Interviewer: The target is NrdR, a transcriptional repressor from Fusobacterium nucleatum subsp. nucleatum. The site is a mostly helical surface, largely in its C-terminal portion, and the binder is a 124-residue nanobody.

The target sequence is: MKCPFCSSEDTKVVDSRTTIDGSTKRRRECNNCLKRFSTYERFEESPIYVVKKDNRRVKYDREKLLRGLTFATAKRNVSREELDKIITDIERSLQNSLISEISSKDLGEKVLEKLRELDQVAYVRFASVYKEFDDIKSFIEIVEEIKKD

The starting design is: QVQLVETGGGLVQPGGSLRLSCTASGFTDGVSYENWVRQAPGKGLEWLSGIFTRGNSKSYADSVKGRFTISRDNAKNTLYLQMNSLQPDDTAVYFCARFVFFLPDGQVEITDYWGQGTQVTVSS

The predicted pose of the binder on its target:
Amino acid sequence: MKCPFCSSEDTKVVDSRTTIDGSTKRRRECNNCLKRFSTYERFEESPIYVVKKDNRRVKYDREKLLRGLTFATAKRNVSREELDKIITDIERSLQNSLISEISSKDLGEKVLEKLRELDQVAYVRFASVYKEFDDIKSFIEIVEEIKKD
Amino acid sequence: QVQLVETGGGLVQPGGSLRLSCTASGFTDGVSYENWVRQAPGKGLEWLSGIFTRGNSKSYADSVKGRFTISRDNAKNTLYLQMNSLQPDDTAVYFCARFVFFLPDGQVEITDYWGQGTQVTVSS
């Protein structure tokens, strides 16, 4: 470990502890300048980004996807637990492939595949809205504008 | 009484064309999204195309893009699907579906309406 004060590579661990969140805290000492500092070792979570049709990068949002699925399954015999499973399966798939970005189109196709197996009417509803608006939120905003008329 | 009625199905040779119509009655004014959906023998539903009634936005599934054209005659409250370059794998029952949207208290609710379907058979 390089010393942050003098840049010497000659540093040693003088204490190690496990923190409550399961990360490892290490107290280190530089053999060159004798200063001490702490370092942490922890699991790194990498965010996933959704690339829109216009090439904007938007951070993946589980709650937004859940809202879209809830919208598509309105008045259908589909439980919240089944929707959570779809989202978890998609998230696990993205994490296992080490992808940091996914196109909005590709994300939508993954959702459509899962919905088609679960409820074909919900699949049709999601397909119609997602293909037209790229996002359930955009469709909802348009509907709200028309309602104000 | 809300009703959707499809017409225009039939037997056609490969490479041929058909125009499907879906006439709606009993609907009140509202925000709706109108769709064509098909079901091939032994398969599930496949969404084909949709049109937004007040925005004139159109969308198509990749499987039919370039061959099928959705359109609407607002005066007749009729939805159309022009199908060109038909192939045997386009054989299916074709449905029109209208999704009517409501926003009670900021929550989006959907009521969907389906026609009975019209048979399209593409065969030599």

How should we read the results?

Designer: Every structure and binding effect here is a computational prediction, not a measurement. Numbering runs sequentially along each chain, without an antibody scheme, and substitutions are always in the binder.

Interviewer: In CDR3, binder Leu103 rests against target Glu144 and Lys147. Would L103H be a gain or a loss for binding?

Designer: Neither one, by prediction, so the starting design stays. Histidine meets the same two residues, which suggests that their charged surroundings tolerate a polar ring as well as a leucine.

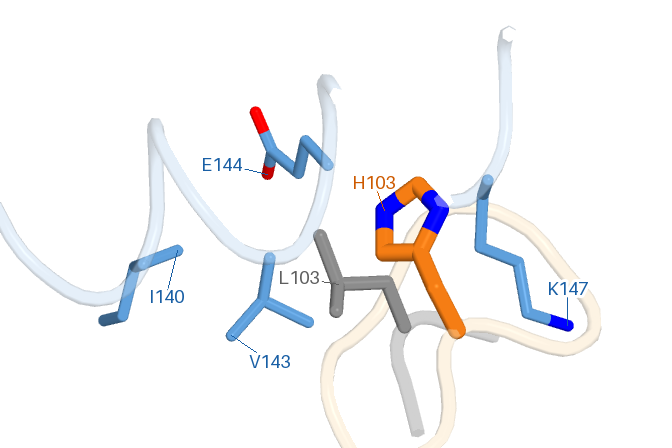
L103H beside target Glu144 and Lys147, with the old side chain gray, the new one orange and target residues blue. The close-ups each come from a single predicted structure, whose polar contacts are dashed; the description keeps to bonds found in a majority of the models.

Interviewer: Binder Ser59 touches target Lys131 and Glu132, while binder Ile110 leans on target Arg125. Is S59P with I110G bad news for binding?

Designer: Yes, the prediction is far worse, and no reliable pose emerges. Proline may distort the CDR2 backbone, and glycine gives up side-chain packing, but I can't separate their effects.

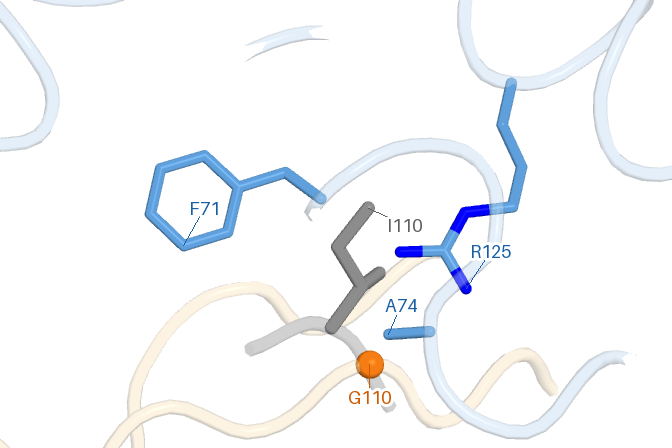
I110G with target Phe71, Ala74 and Arg125.

Interviewer: Binder Ser57 hydrogen-bonds to target Glu132, and binder Asp112 forms a salt bridge with target Arg125. Would S57K with D112Q hurt how the binder sticks?

Designer: Yes, it's predicted to hurt badly, leaving the binder's placement uncertain. Neutral glutamine cannot keep the charge pairing, a plausible cause, though the long lysine may also contribute.

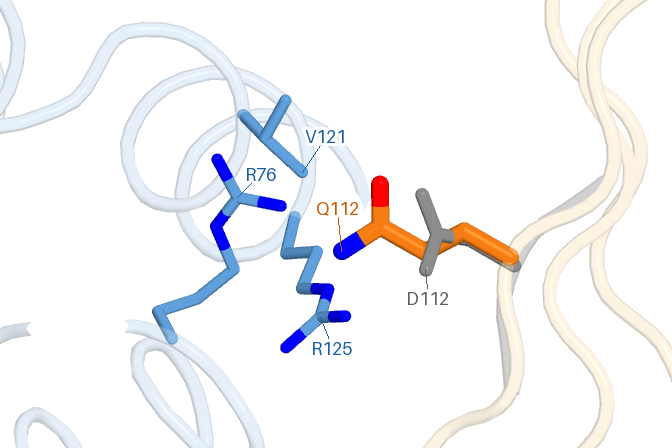
D112Q, laid onto the earlier pose, near target Arg76, Val121 and Arg125.

Interviewer: Binder Asn35 only grazes target Ser128. Tell me whether N35S, with D112G at that same salt bridge, leaves binding better or worse than the running best.

Designer: Far worse, as modelled, with no dependable pose. Asn35 offers the target little, so I suspect the lost charge, although this trial doesn't isolate it.

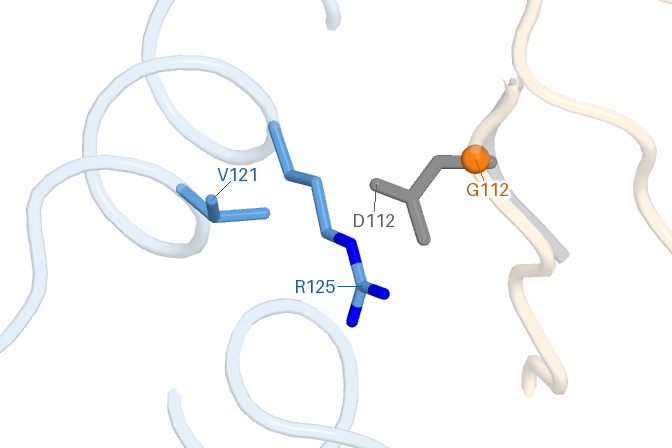
D112G, laid onto the earlier pose, near target Val121 and Arg125.

Interviewer: S59W replaces the serine beside target Lys131 and Glu132, and D112Y replaces the partner of target Arg125. Indicate whether the pair raises, lowers, or preserves binding.

Designer: It lowers predicted binding sharply, and the new contacts can't be read with confidence. Either bulky ring might crowd the interface, and the aspartate's charge is again missing.

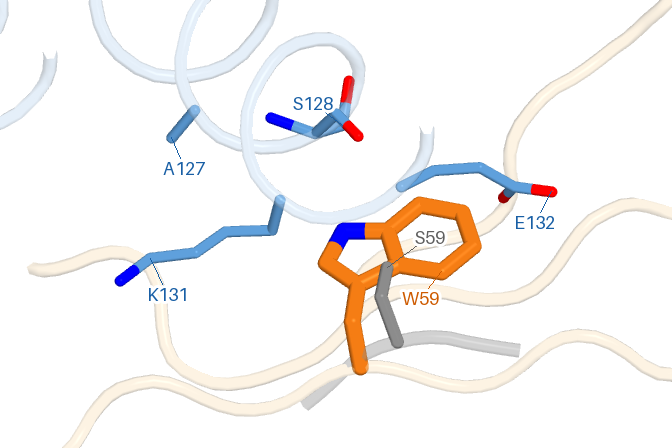
S59W among target Ala127, Ser128, Lys131 and Glu132.

Interviewer: In CDR1, binder Val31 touches target Ile146. Binder Tyr33 contacts target Ser128 and Glu132, hydrogen-bonding to the serine's backbone. Would V31P with Y33F be a gain or a loss?

Designer: A predicted gain, and the new running best. Pro31 keeps its contact, while Phe33 sits against target Ser128, Val129 and Phe133. Binder Phe99 also reaches that serine. Dropping the hydroxyl may let the ring settle among nonpolar neighbours, and proline may steady the loop; either could be responsible.

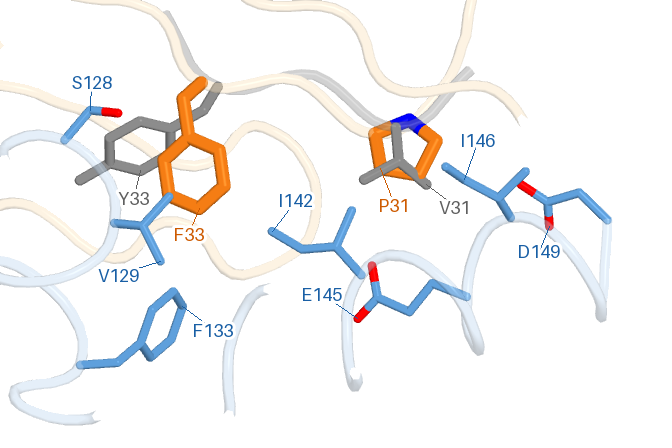
Y33F and V31P with target Ser128, Val129, Phe133 and Ile146.

Interviewer: Binder Leu103 now touches target Val143 and Lys147. Is L103I, together with F33Y on the patch you just described, bad news?

Designer: Yes, computed binding is worse, so neither stays. Tyr33 keeps the phenylalanine's neighbours, and Ile103 meets target Ile146 and Lys147. Burying a hydroxyl may be costly, but isoleucine's different branching could matter too.

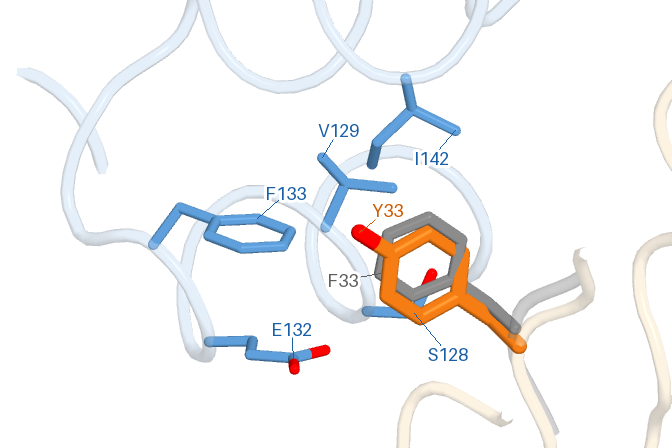
F33Y against target Ser128, Val129 and Phe133.

Interviewer: Binder Ser57 still hydrogen-bonds to target Glu132. Would S57G hurt?

Designer: No, the prediction shows no real effect, and serine stays. Glycine scarcely reaches Glu132, while binder Phe52 gains contact with it. The hydrogen bond seems dispensable, or its loss is offset.

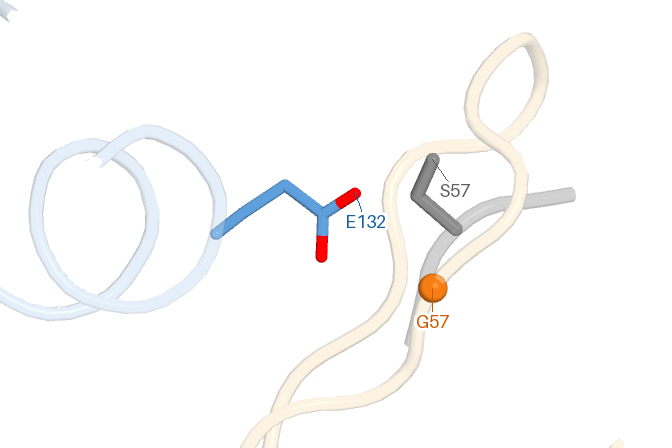
S57G beside target Glu132.

Interviewer: In CDR2, binder Phe52 lies against target Phe133 and Ile142. Does F52R leave binding better or worse than the running best?

Designer: Better, by prediction, and it carries forward. Arginine lies along target Glu132 and forms salt bridges with it and target Glu145. A positive charge probably suits these acidic neighbours better than a nonpolar ring does.

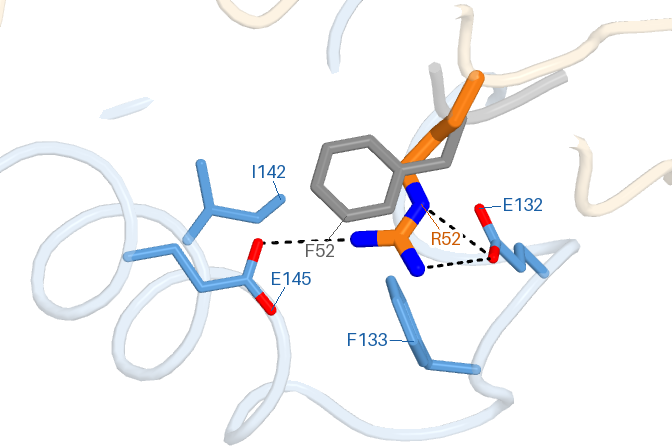
F52R among target Glu132, Phe133, Ile142 and Glu145.

Interviewer: With that arginine present, binder Ser57 keeps its bond to target Glu132. Does S57G now raise, lower, or preserve binding?

Designer: It preserves modelled binding, so the running best stands. Glycine again only brushes the glutamate, strengthening the inference that this hydrogen bond adds little.

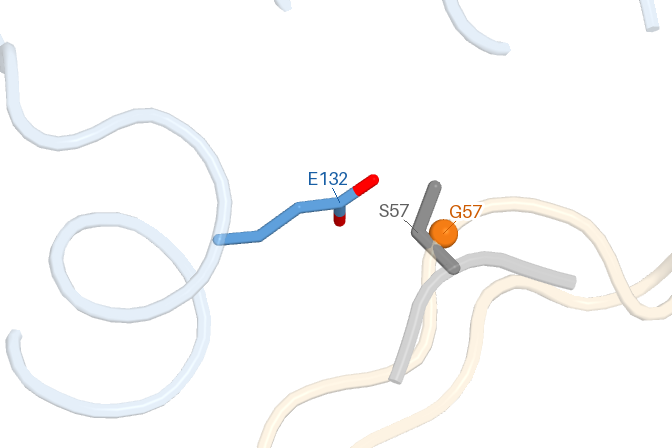
S57G and target Glu132.

Interviewer: Binder Ser59 rests on target Lys131. Would S59D be a gain or a loss?

Designer: A predicted loss. Aspartate touches the lysine without forming a salt bridge, and binder Phe33 loses contact with target Ser128. Nearby target Glu132 may repel the added negative charge.

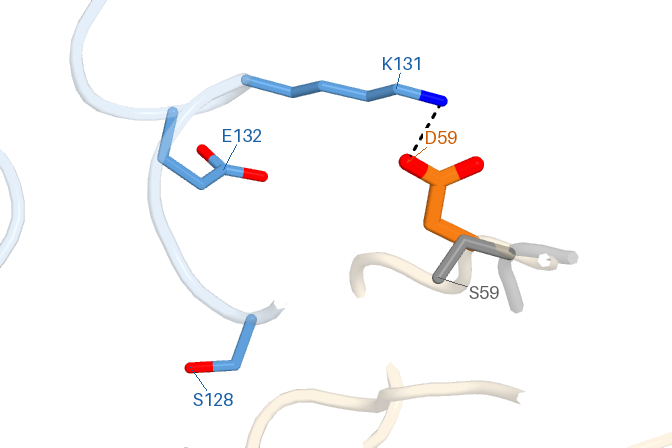
S59D near target Ser128, Lys131 and Glu132.

Interviewer: Binder Phe33 now contacts target Ser128, Val129 and Ile142, and binder Phe99 covers target Val124, Arg125 and Ser128. Is F33I with F99L bad news?

Designer: No, the prediction is good news, and both join the running best. Ile33 keeps target Ser128 and Val129, and Leu99 keeps only target Arg125. The contacts don't explain the gain; perhaps a smaller aliphatic side chain fits more comfortably at one or both positions.

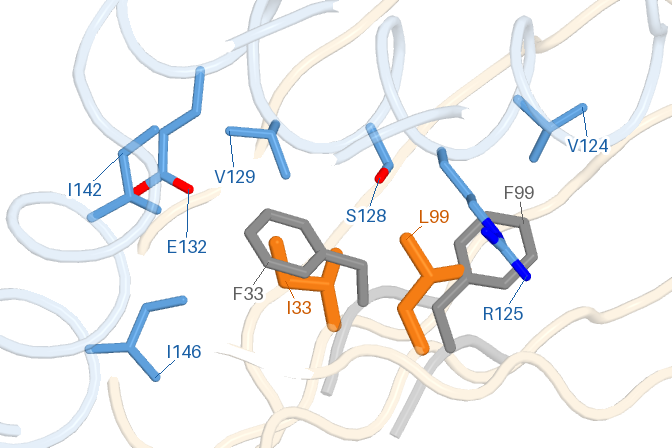
F33I and F99L along target Val124, Arg125, Ser128 and Val129.

Interviewer: Binder Glu109, in CDR3, makes a salt bridge with Lys75 on a target loop. Would E109T hurt?

Designer: No real effect is expected, and glutamate stays. Threonine hardly meets the lysine, so that bridge seems to contribute little, possibly because water competes for both charges.

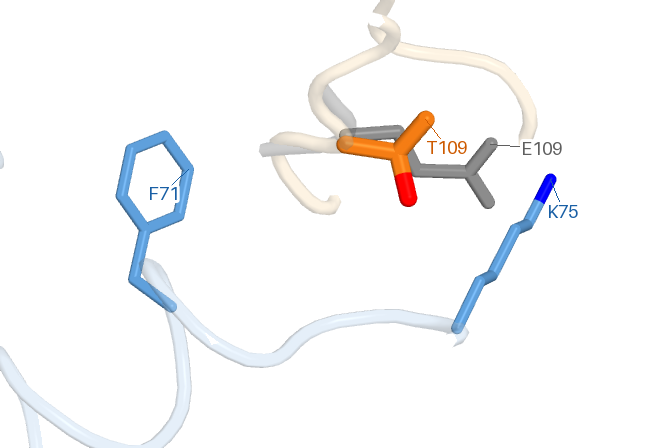
E109T near target Phe71 and Lys75.

Interviewer: Binder Gly55, in CDR2, has no lasting target contact. Tell me whether G55S leaves binding better or worse.

Designer: Neither; predicted binding looks about equal, and glycine remains. Serine grazes target Asp149, which binder Arg54 now contacts, and binder Ser59 meets target Glu132. Binder Asp62, however, approaches the like-charged target Glu109. These small changes may cancel.

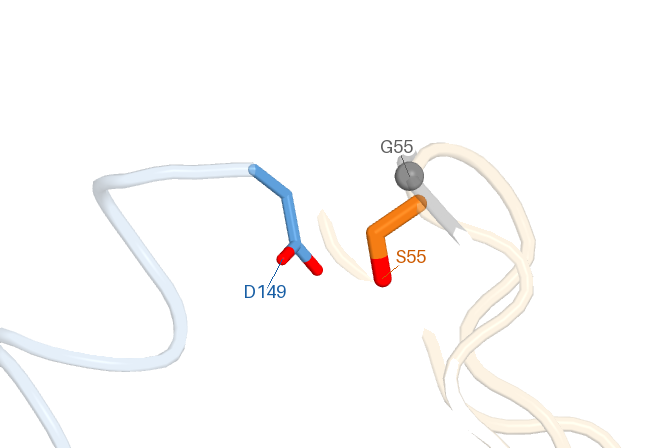
G55S beside target Asp149.

Interviewer: In the running best, binder Arg52 lies against target Glu132, though its salt bridges no longer show. Binder Gly106 has no consistent partner. Does R52N with G106I raise, lower, or preserve binding?

Designer: It greatly lowers computed binding. Asparagine hardly reaches Glu132, and Ile106 finds no steady partner. Added contacts with target Val143 and Phe139 don't compensate. Losing arginine's length and charge is a likely cause, but replacing glycine could also strain CDR3.

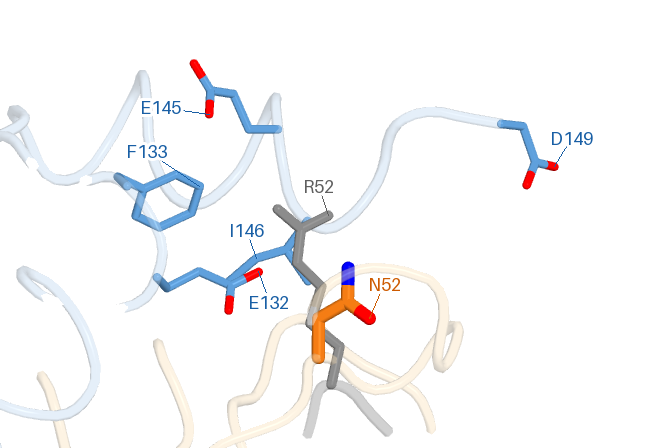
R52N with target Glu132, Phe133 and Glu145.

Interviewer: Binder Arg54 just brushes target Asp149. Would R54W be a gain or a loss?

Designer: A loss, as modelled. Tryptophan contacts target Ile142 and hydrogen-bonds to target Glu145, but binder Phe101 and Val108 both lose target Phe71. The new CDR2 contacts seem to come at the expense of CDR3 packing.

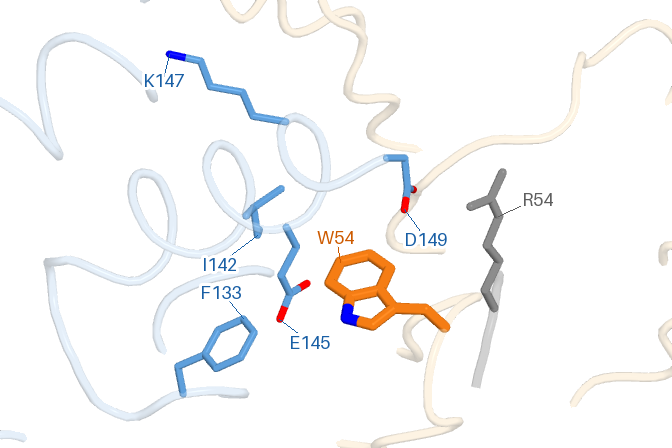
R54W near target Ile142, Glu145 and Asp149.

Interviewer: Binder Asp112 still pairs with target Arg125. Would D112Y alone hurt?

Designer: Yes, it's predicted to hurt severely. The pose shifts, and tyrosine lands on target Phe71. Binder framework residues Leu45 and Trp47 lose backbone hydrogen bonds to target Arg116 and Tyr123, respectively. With the substitution isolated, I infer that the salt bridge helps position the whole binder, which fits the earlier trials at this position.

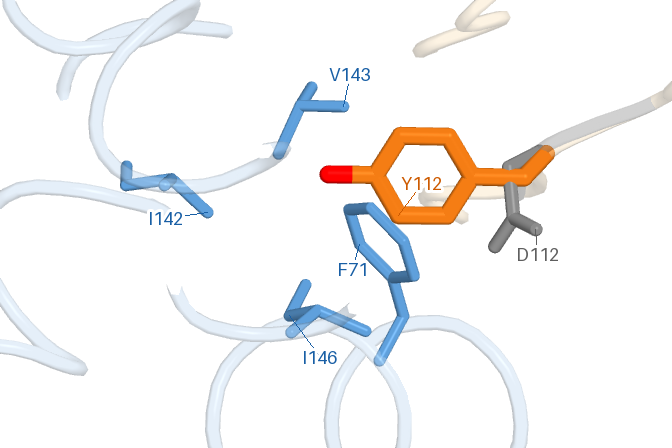
D112Y, with the old binder laid onto the new pose, near target Phe71, Ile142, Val143 and Ile146.

Interviewer: Binder Ser32 has no stable target contact, and binder Ser59 touches target Lys131. Does S32L with S59A leave binding better or worse?

Designer: Neither; the prediction is about equal, so they aren't kept. Leucine skims target Ile146, and alanine touches target Lys131 and Glu132. Position 59 apparently manages without its hydroxyl.

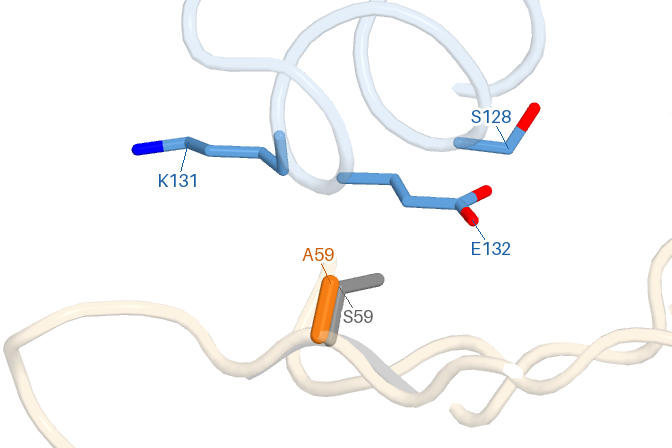
S59A beside target Ser128, Lys131 and Glu132.

Interviewer: Which design is best overall?

Designer: The one carrying V31P, Y33I, F52R and F99L. Its predicted binding is far better than the starting design's, and its interface is modelled with confidence.

Its sequence is: QVQLVETGGGLVQPGGSLRLSCTASGFTDGPSIENWVRQAPGKGLEWLSGIRTRGNSKSYADSVKGRFTISRDNAKNTLYLQMNSLQPDDTAVYFCARLVFFLPDGQVEITDYWGQGTQVTVSS

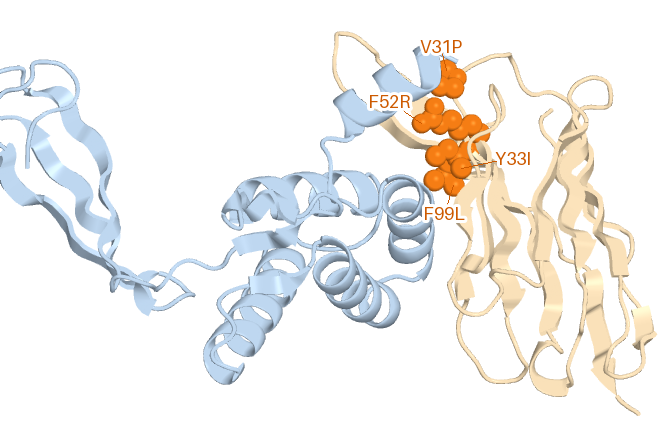
The final complex, with the target pale blue, the binder pale orange and side chains that differ from the start as orange spheres.

Interviewer: What does this target want from a binder?

Designer: The predictions most clearly favor aspartate at binder position 112, facing target Arg125, and arginine at 52, beside target Glu132. They also favor proline at 31 and medium-sized nonpolar side chains at 33 and 99, though that evidence comes from paired substitutions.

The favored pose sets binder Phe101, Val108 and Ile110 against target Phe71. Binder framework residues Val37, Leu45, Trp47 and Trp114 line the helical surface around target Val124, although no trial varies them.

Binder positions 55, 57 and 109 look more forgiving, and 59 seems best kept small and neutral. The predictions argue against an acid at 59, against a tryptophan at 54 and, above all, against giving up the salt bridge at 112.